User: The target is translation initiation factor IF2/IF5 from Parvarchaeum, possibly a single domain of it.

Target sequence: MEYDELVSNILKEKKENKADRFDPPEVDVQQVGQRTVVLLDKLSKYINRPVNHISKYLMHELTAPGQIDESGRVTLGGKFSRKLVNDKIKQYLKEFVICKQCSSPDTQMDKIDKNYFVKCLGCGAEYPVGRIK

Starting antibody Fv, numbered sequentially along each chain: VH: EVKLEESGGGLVQPGGSMKLSCAASGFTFSDHFMNWVRQSPEKGLEWVAEIMNKENSYAIYYAESVKERFTILRDDSKSSVYLQMNSLRAEDTGIYYCSRRARGDGYKGNTGLDVWGAGTTVTVSS VL: DIQMTQSPTSLSASVGETVTITCRTSENIRKYLTWYQQKQGKSPQVLVYNANRLADGVPSRFSGSGSGTQYSLKINSLQPEDFGTYYCQHLYKQRSTFGGGTKLEIK

The two are predicted to dock like this:
Amino acid sequence: MEYDELVSNILKEKKENKADRFDPPEVDVQQVGQRTVVLLDKLSKYINRPVNHISKYLMHELTAPGQIDESGRVTLGGKFSRKLVNDKIKQYLKEFVICKQCSSPDTQMDKIDKNYFVKCLGCGAEYPVGRIK
Amino acid sequence: EVKLEESGGGLVQPGGSMKLSCAASGFTFSDHFMNWVRQSPEKGLEWVAEIMNKENSYAIYYAESVKERFTILRDDSKSSVYLQMNSLRAEDTGIYYCSRRARGDGYKGNTGLDVWGAGTTVTVSS
Amino acid sequence: DIQMTQSPTSLSASVGETVTITCRTSENIRKYLTWYQQKQGKSPQVLVYNANRLADGVPSRFSGSGSGTQYSLKINSLQPEDFGTYYCQHLYKQRSTFGGGTKLEIK
Repeated sequence: MEYDELVSNILKEKKENKADRFDPPEVDVQQVGQRTVVLLDKLSKYINRPVNHISKYLMHELTAPGQIDESGRVTLGGKFSRKLVNDKIKQYLKEFVICKQCSSPDTQMDKIDKNYFVKCLGCGAEYPVGRIK
Repeated sequence: EVKLEESGGGLVQPGGSMKLSCAASGFTFSDHFMNWVRQSPEKGLEWVAEIMNKENSYAIYYAESVKERFTILRDDSKSSVYLQMNSLRAEDTGIYYCSRRARGDGYKGNTGLDVWGAGTTVTVSS
Repeated sequence: DIQMTQSPTSLSASVGETVTITCRTSENIRKYLTWYQQKQGKSPQVLVYNANRLADGVPSRFSGSGSGTQYSLKINSLQPEDFGTYYCQHLYKQRSTFGGGTKLEIK
């Protein structure tokens, strides 16, 4: 790859990544004794989803008991790596946040009775999503 | 090759009716939302209607200017979308395009009309 | 319906110049705006998705920007093949409206 071509590619990639990339923050994960503390506040604000819904998903997917405080800190029973927790977060994004039709991340979620629905502000798609037990 | 072909245009009197057809090929038609867009020299491009796919209950949206006079329909088994136009007016004159709403490919939003046909001309003249 | 005001209505420019076309909206459309180019006698083609994302195959001299209620399409170093009509379109709240168009003529 020629030097000029490499520089051009880097500048294009940097511009795209800076301006319009959906790039949710990784959640911070700290192990404290036999427990795992996960900080969801930044993610919750970025994706417009309640900390309670994200944390319930993590507890279900990791088969772990847990408690959540109002600051978005979730304490999980068990030791879970940062990578594992963030891999589950990626699954959460795909299932509950990213529009199935147009891939826009700009979606809203409502709960009606016991069912969750996602509405896309991009294409207008509206569809049910799975319930967390 | 991804392709959309409109047909059914022509001359019609005010108050008359006409049905446009659009045949799709080269892609999975049932996965996409489909649109009609018209064009006239006076107004340029004007969105007419969108019909969503089966997963979205075939939901339909119309521009206010055509609401209750036009009906968009689709037949996934024939990879086709239709526009039934009733109570036609002179201002409905134009080129009618069939177009496909783009789908996404992950975490990127794609919310444009990425494939267009060549159009079919409708002339409403007294 | 969301009102779309596109300006200018027509524009005359020389090859090599930089031009800017704007689209204003009556309410925030959250960057759900698409730019199209239409050459004489052809159907429209997408240039920019989501206010600022170039479609595949579109030259990098085209760029889109904006947010909220104001959006722009910029063409750097205008080429003879860029002549035609440009449209903005919003795709927000299950509705769609096009701007009135900008006819770009090369001097």

Every structure and outcome here is computed, and none rests on a binding measurement.

Does VH K108S/VL Y32L strengthen or weaken the complex?

Advisor: It is predicted to weaken it greatly, leaving no reliable pose. VL Y32 in CDR-L1 hydrogen-bonds to target S104 and D106 and rests against L121 and G122, whereas VH K108 only grazes the target. Leucine lacks tyrosine's ring and hydroxyl, a plausible cause, though the substitutions are not separated.

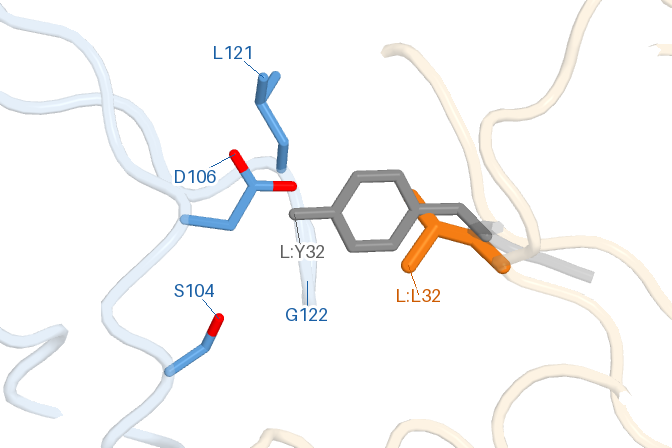
VL Y32L near target S104, D106, L121 and G122, with the old side chain gray, the new one orange and target residues blue. Here and below, any dashes link polar atoms that lie close in one sampled model; some don't hold up in repeat predictions, and the text doesn't count them.

User: Should VH R103Q go into affinity maturation?

Advisor: No; it is expected to undermine binding severely. This CDR-H3 arginine hydrogen-bonds to target Q101 and the K100 backbone. The variant has no dependable pose, perhaps because glutamine is shorter and uncharged.

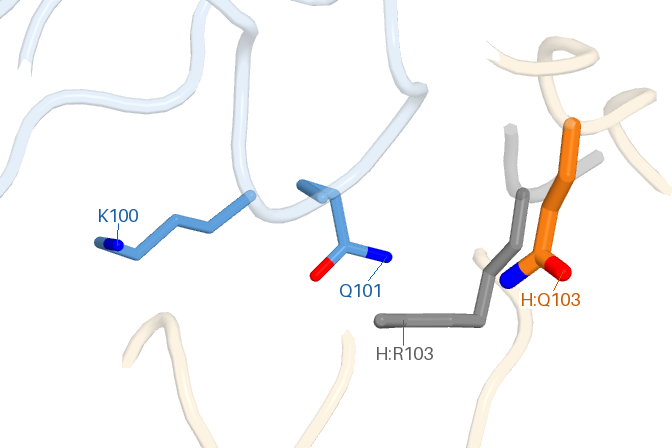
VH R103Q beside target K100 and Q101.

User: Is VL Y32E a help, a hindrance or neither?

Advisor: A major hindrance in the prediction, again without a settled pose. Glutamate removes the ring and would bring negative charge near target D106. Together with the leucine variant, this suggests the site needs tyrosine's blend of packing and hydrogen bonding.

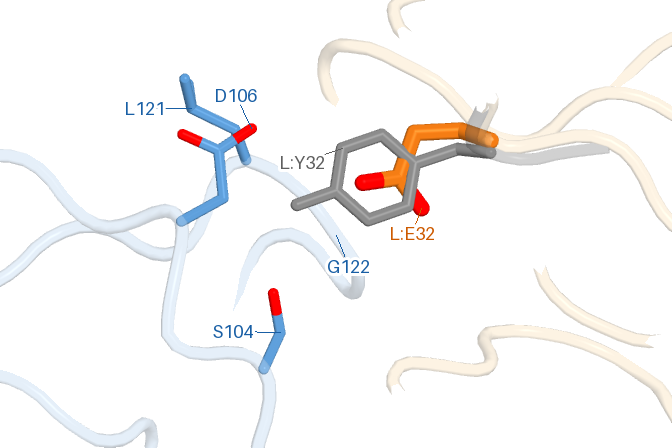
VL Y32E laid onto the earlier pose, with target S104, D106, L121 and G122.

User: How would you tag VL R30P: better, worse or tie?

Advisor: Far worse, as modelled. VL R30 forms a salt bridge with target D106 and lies against L121. Proline cannot pair with that charge and may distort CDR-L1; no convincing pose emerges.

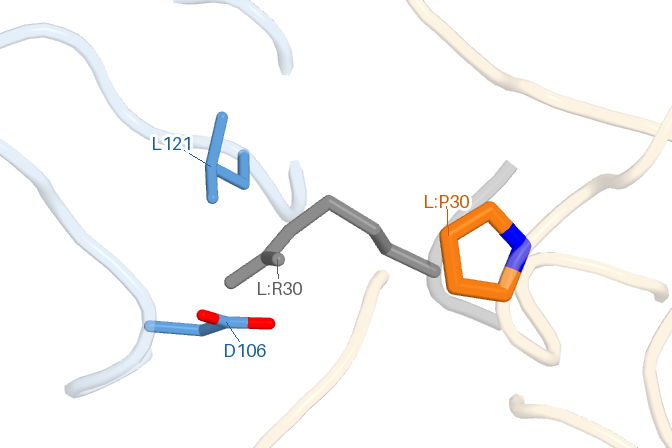
VL R30P near target D106 and L121.

User: Does VH E50G/G104N cost us any binding?

Advisor: Yes, the predicted loss is large, and the pose becomes uncertain. VH E50 merely brushes target C123, while VH G104 makes a backbone-to-backbone hydrogen bond with Q101. That bond may need a loop shape that glycine allows, but either substitution could be responsible.

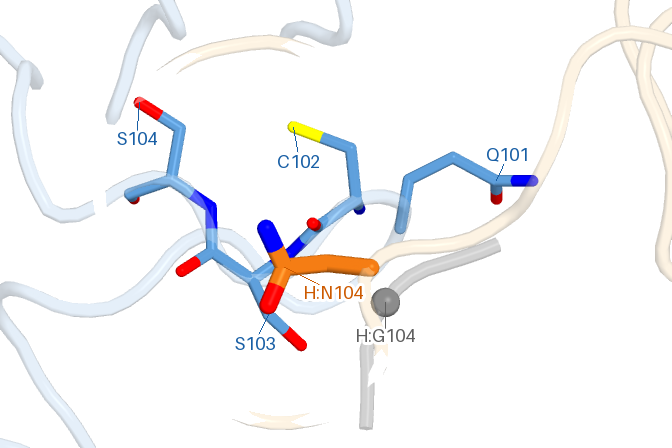
VH G104N laid onto the earlier pose, with target Q101, C102, S103 and S104.

User: Is VH R103E/Y107L a better binder than the working design?

Advisor: No, it is predicted to be much poorer, with no trustworthy pose. VH Y107 only skims target S103 and P105. Since replacing VH R103 alone is already damaging, losing its hydrogen bonds is the likelier cause, although the leucine may contribute.

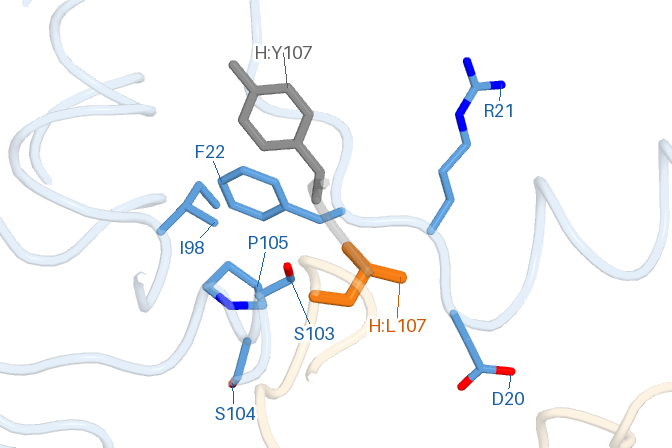
VH Y107L laid onto the earlier pose, with target residues including S103, S104 and P105.

User: Does VH N56E strengthen or weaken the complex?

Advisor: It weakens the modelled complex sharply. VH N56 in CDR-H2 sits against target A125 and hydrogen-bonds to the E126 backbone. Glutamate is longer and cannot donate a side-chain hydrogen bond, which may explain why no clear pose remains.

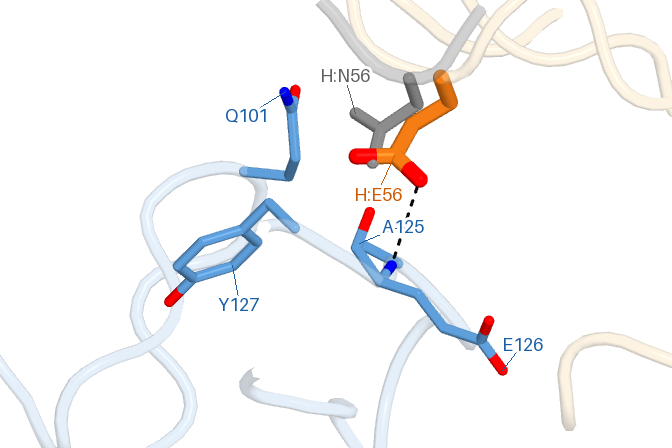
VH N56E with target Q101, A125, E126 and Y127.

User: Should VH E55L/G109A go into affinity maturation?

Advisor: Yes; it is predicted to boost binding and becomes the working design. VH E55 has no steady contact, but leucine there packs against target Y127, a good nonpolar partner. At VH 109, alanine turns a glancing contact into packing on target S104. Either substitution could supply the gain.

Elsewhere, VL K93 gains a backbone hydrogen bond with target L121, VL Y32 leaves L121, and VH R103 loses its hydrogen bond to Q101.

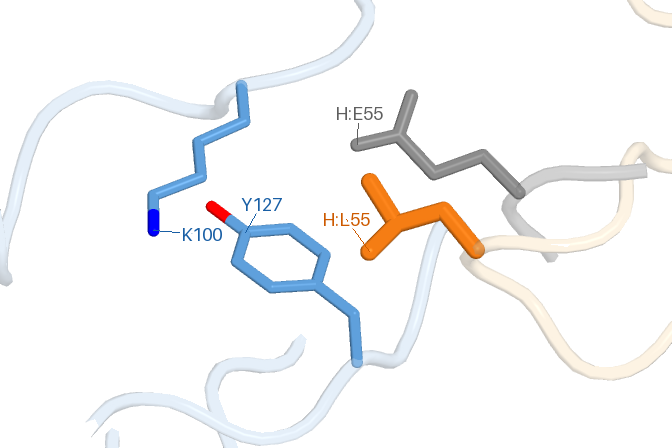
VH E55L with target K100 and Y127.

User: What is your verdict on VH N53V/VL L91I?

Advisor: A large predicted hindrance. VH N53 hydrogen-bonds to target Q101, which nonpolar valine hardly reaches. VL 91 makes only faint contact near target G122 with either side chain. VL Y32 returns to L121, while VL K93 loses its bond there. The missing Q101 bond is a likely cause, but it is not isolated.

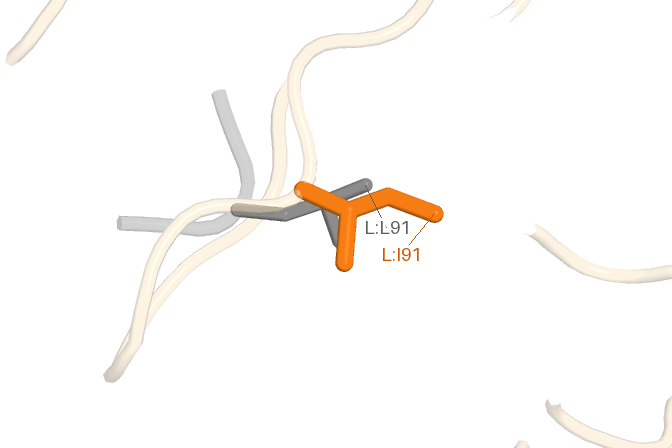
VL L91I, with no target residue close enough to draw.

User: Better, worse or tie for VH G106Q/A109D?

Advisor: Much worse, by prediction. The VH G106 backbone hydrogen-bonds to target S103, but glutamine keeps only a slight touch; aspartate at VH 109 still packs on S104. Backbone bonds from VH G104 to target Q101, VH N110 to C102 and VL K93 to L121 also disappear, although VH R103 gains a bond to the Q101 backbone. Larger side chains may unseat CDR-H3, with the blame impossible to divide.

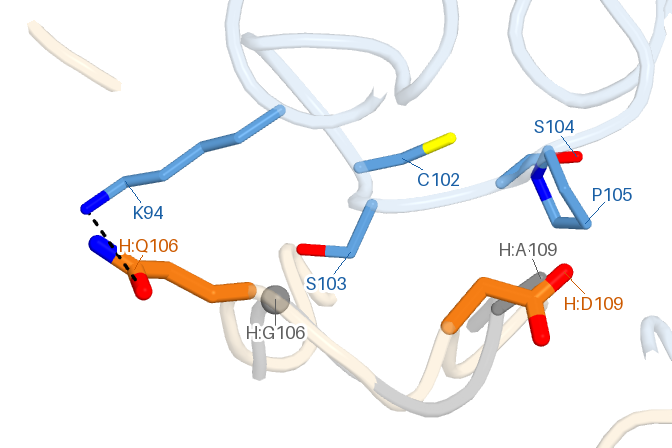
VH G106Q/A109D with target K94, C102, S103, S104 and P105.

User: Does VL A55E cost us any binding?

Advisor: No, it gains predicted binding and joins the working design. Neither side chain at this CDR-L2 position steadily contacts the target. VL L91 now packs on target C123, while VL Y92 and K93 lose their contacts with L121. These changes do not clearly explain the gain.

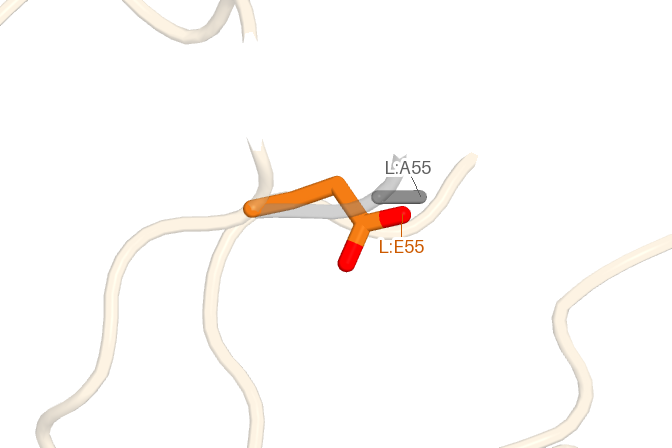
VL A55E, with no target residue near enough to draw.

User: Is VH N56T a better binder than the working design?

Advisor: No, it is expected to be far poorer. Threonine keeps the packing on target A125 but loses the hydrogen bond to the E126 backbone, and new packing of VH F33 on C123 does not compensate. With glutamate also unfavorable, asparagine's amide and reach seem to matter.

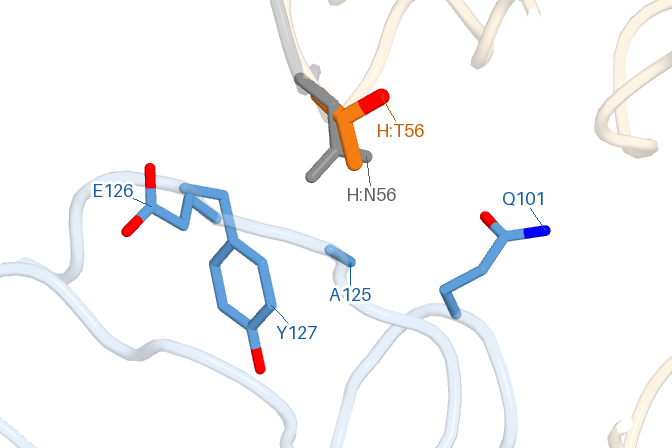
VH N56T with target Q101, A125, E126 and Y127.

User: Does VH Y107K strengthen or weaken the complex?

Advisor: It strengthens the predicted complex and is carried forward. Like tyrosine, lysine scarcely meets target S103, but the pose shifts. VH R101 gains a hydrogen bond to the target C123 backbone, and VL Y92 packs on L121 and C123, while VL L91 loses its packing on C123 and VL Q94 lets go of G124. The benefit is probably indirect.

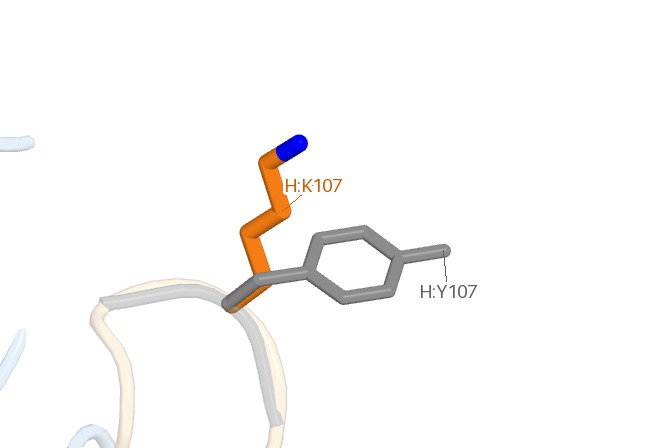
VH Y107K, with the old binder laid onto the new pose and no target residue close enough to draw.

User: Should VH G104K go into affinity maturation?

Advisor: No; predicted binding falls steeply, with no reliable pose. Lysine could in principle keep the backbone bond to target Q101, so the trouble is probably crowding or loop geometry. That would also fit the earlier asparagine variant.

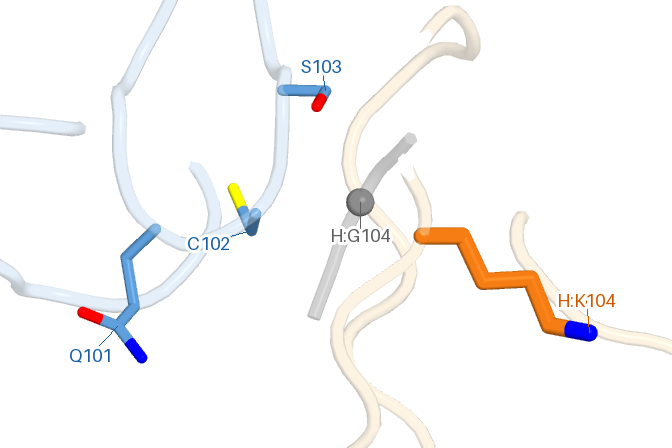
VH G104K laid onto the earlier pose, with target Q101, C102 and S103.

User: Is VH R101D a help, a hindrance or neither?

Advisor: A severe hindrance, as computed, leaving the pose unresolved. VH R101 packs on target C123 and hydrogen-bonds to its backbone. Short, negatively charged aspartate presumably can do neither.

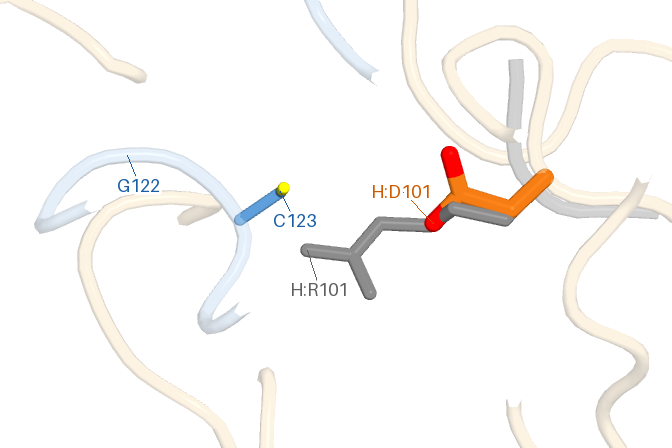
VH R101D laid onto the earlier pose, with target G122 and C123.

User: How would you tag VH L55I?

Advisor: Worse in the prediction, so leucine stays. Both side chains pack on target Y127, so the contacts alone do not explain it. Isoleucine branches nearer the backbone and may fit less comfortably.

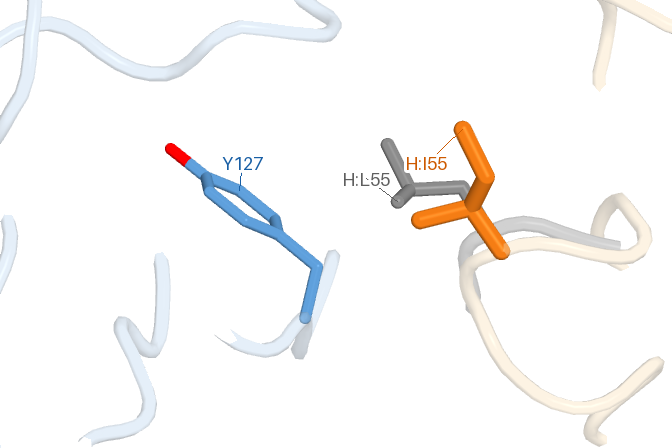
VH L55I beside target Y127, with the old binder laid onto the new pose.

User: Which design comes out best overall?

Advisor: The one carrying VH E55L/Y107K/G109A and VL A55E. It is predicted to bind far better than the start, with a confidently modelled interface.

Final sequence: VH: EVKLEESGGGLVQPGGSMKLSCAASGFTFSDHFMNWVRQSPEKGLEWVAEIMNKLNSYAIYYAESVKERFTILRDDSKSSVYLQMNSLRAEDTGIYYCSRRARGDGKKANTGLDVWGAGTTVTVSS VL: DIQMTQSPTSLSASVGETVTITCRTSENIRKYLTWYQQKQGKSPQVLVYNANRLEDGVPSRFSGSGSGTQYSLKINSLQPEDFGTYYCQHLYKQRSTFGGGTKLEIK

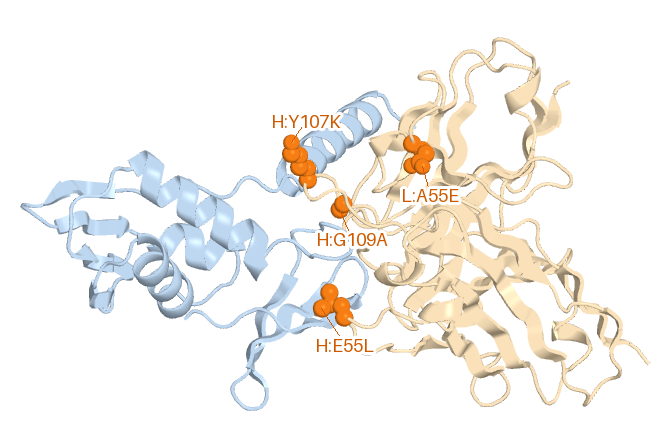
The whole final complex, with the target pale blue, the binder pale orange and side chains that differ from the start as orange spheres.

User: What does this target want from a binder?

Advisor: The predictions favor a binder that grips target K100 to D106 and L121 to Y127, often through their backbone. In CDR-H3, they favor arginines at VH 101 and 103, reaching the target C123 and K100 backbones, and glycine at VH 104. VH G106 and A109 probably need to stay small, though neither is changed alone.

In CDR-H2, they favor asparagine at VH 56 for the target E126 backbone, probably asparagine at VH 53 for Q101, and leucine over isoleucine at VH 55 against Y127. In CDR-L1, they favor VL R30 paired with target D106 and VL Y32 spanning S104, D106 and G122.

They argue against shortening those arginines, adding bulk at the CDR-H3 glycines, or placing acidic side chains at VH 56, VH 101 or VL 32. The predicted gains all come from positions with little or no initial target contact, while the established hydrogen-bonding residues stay in place.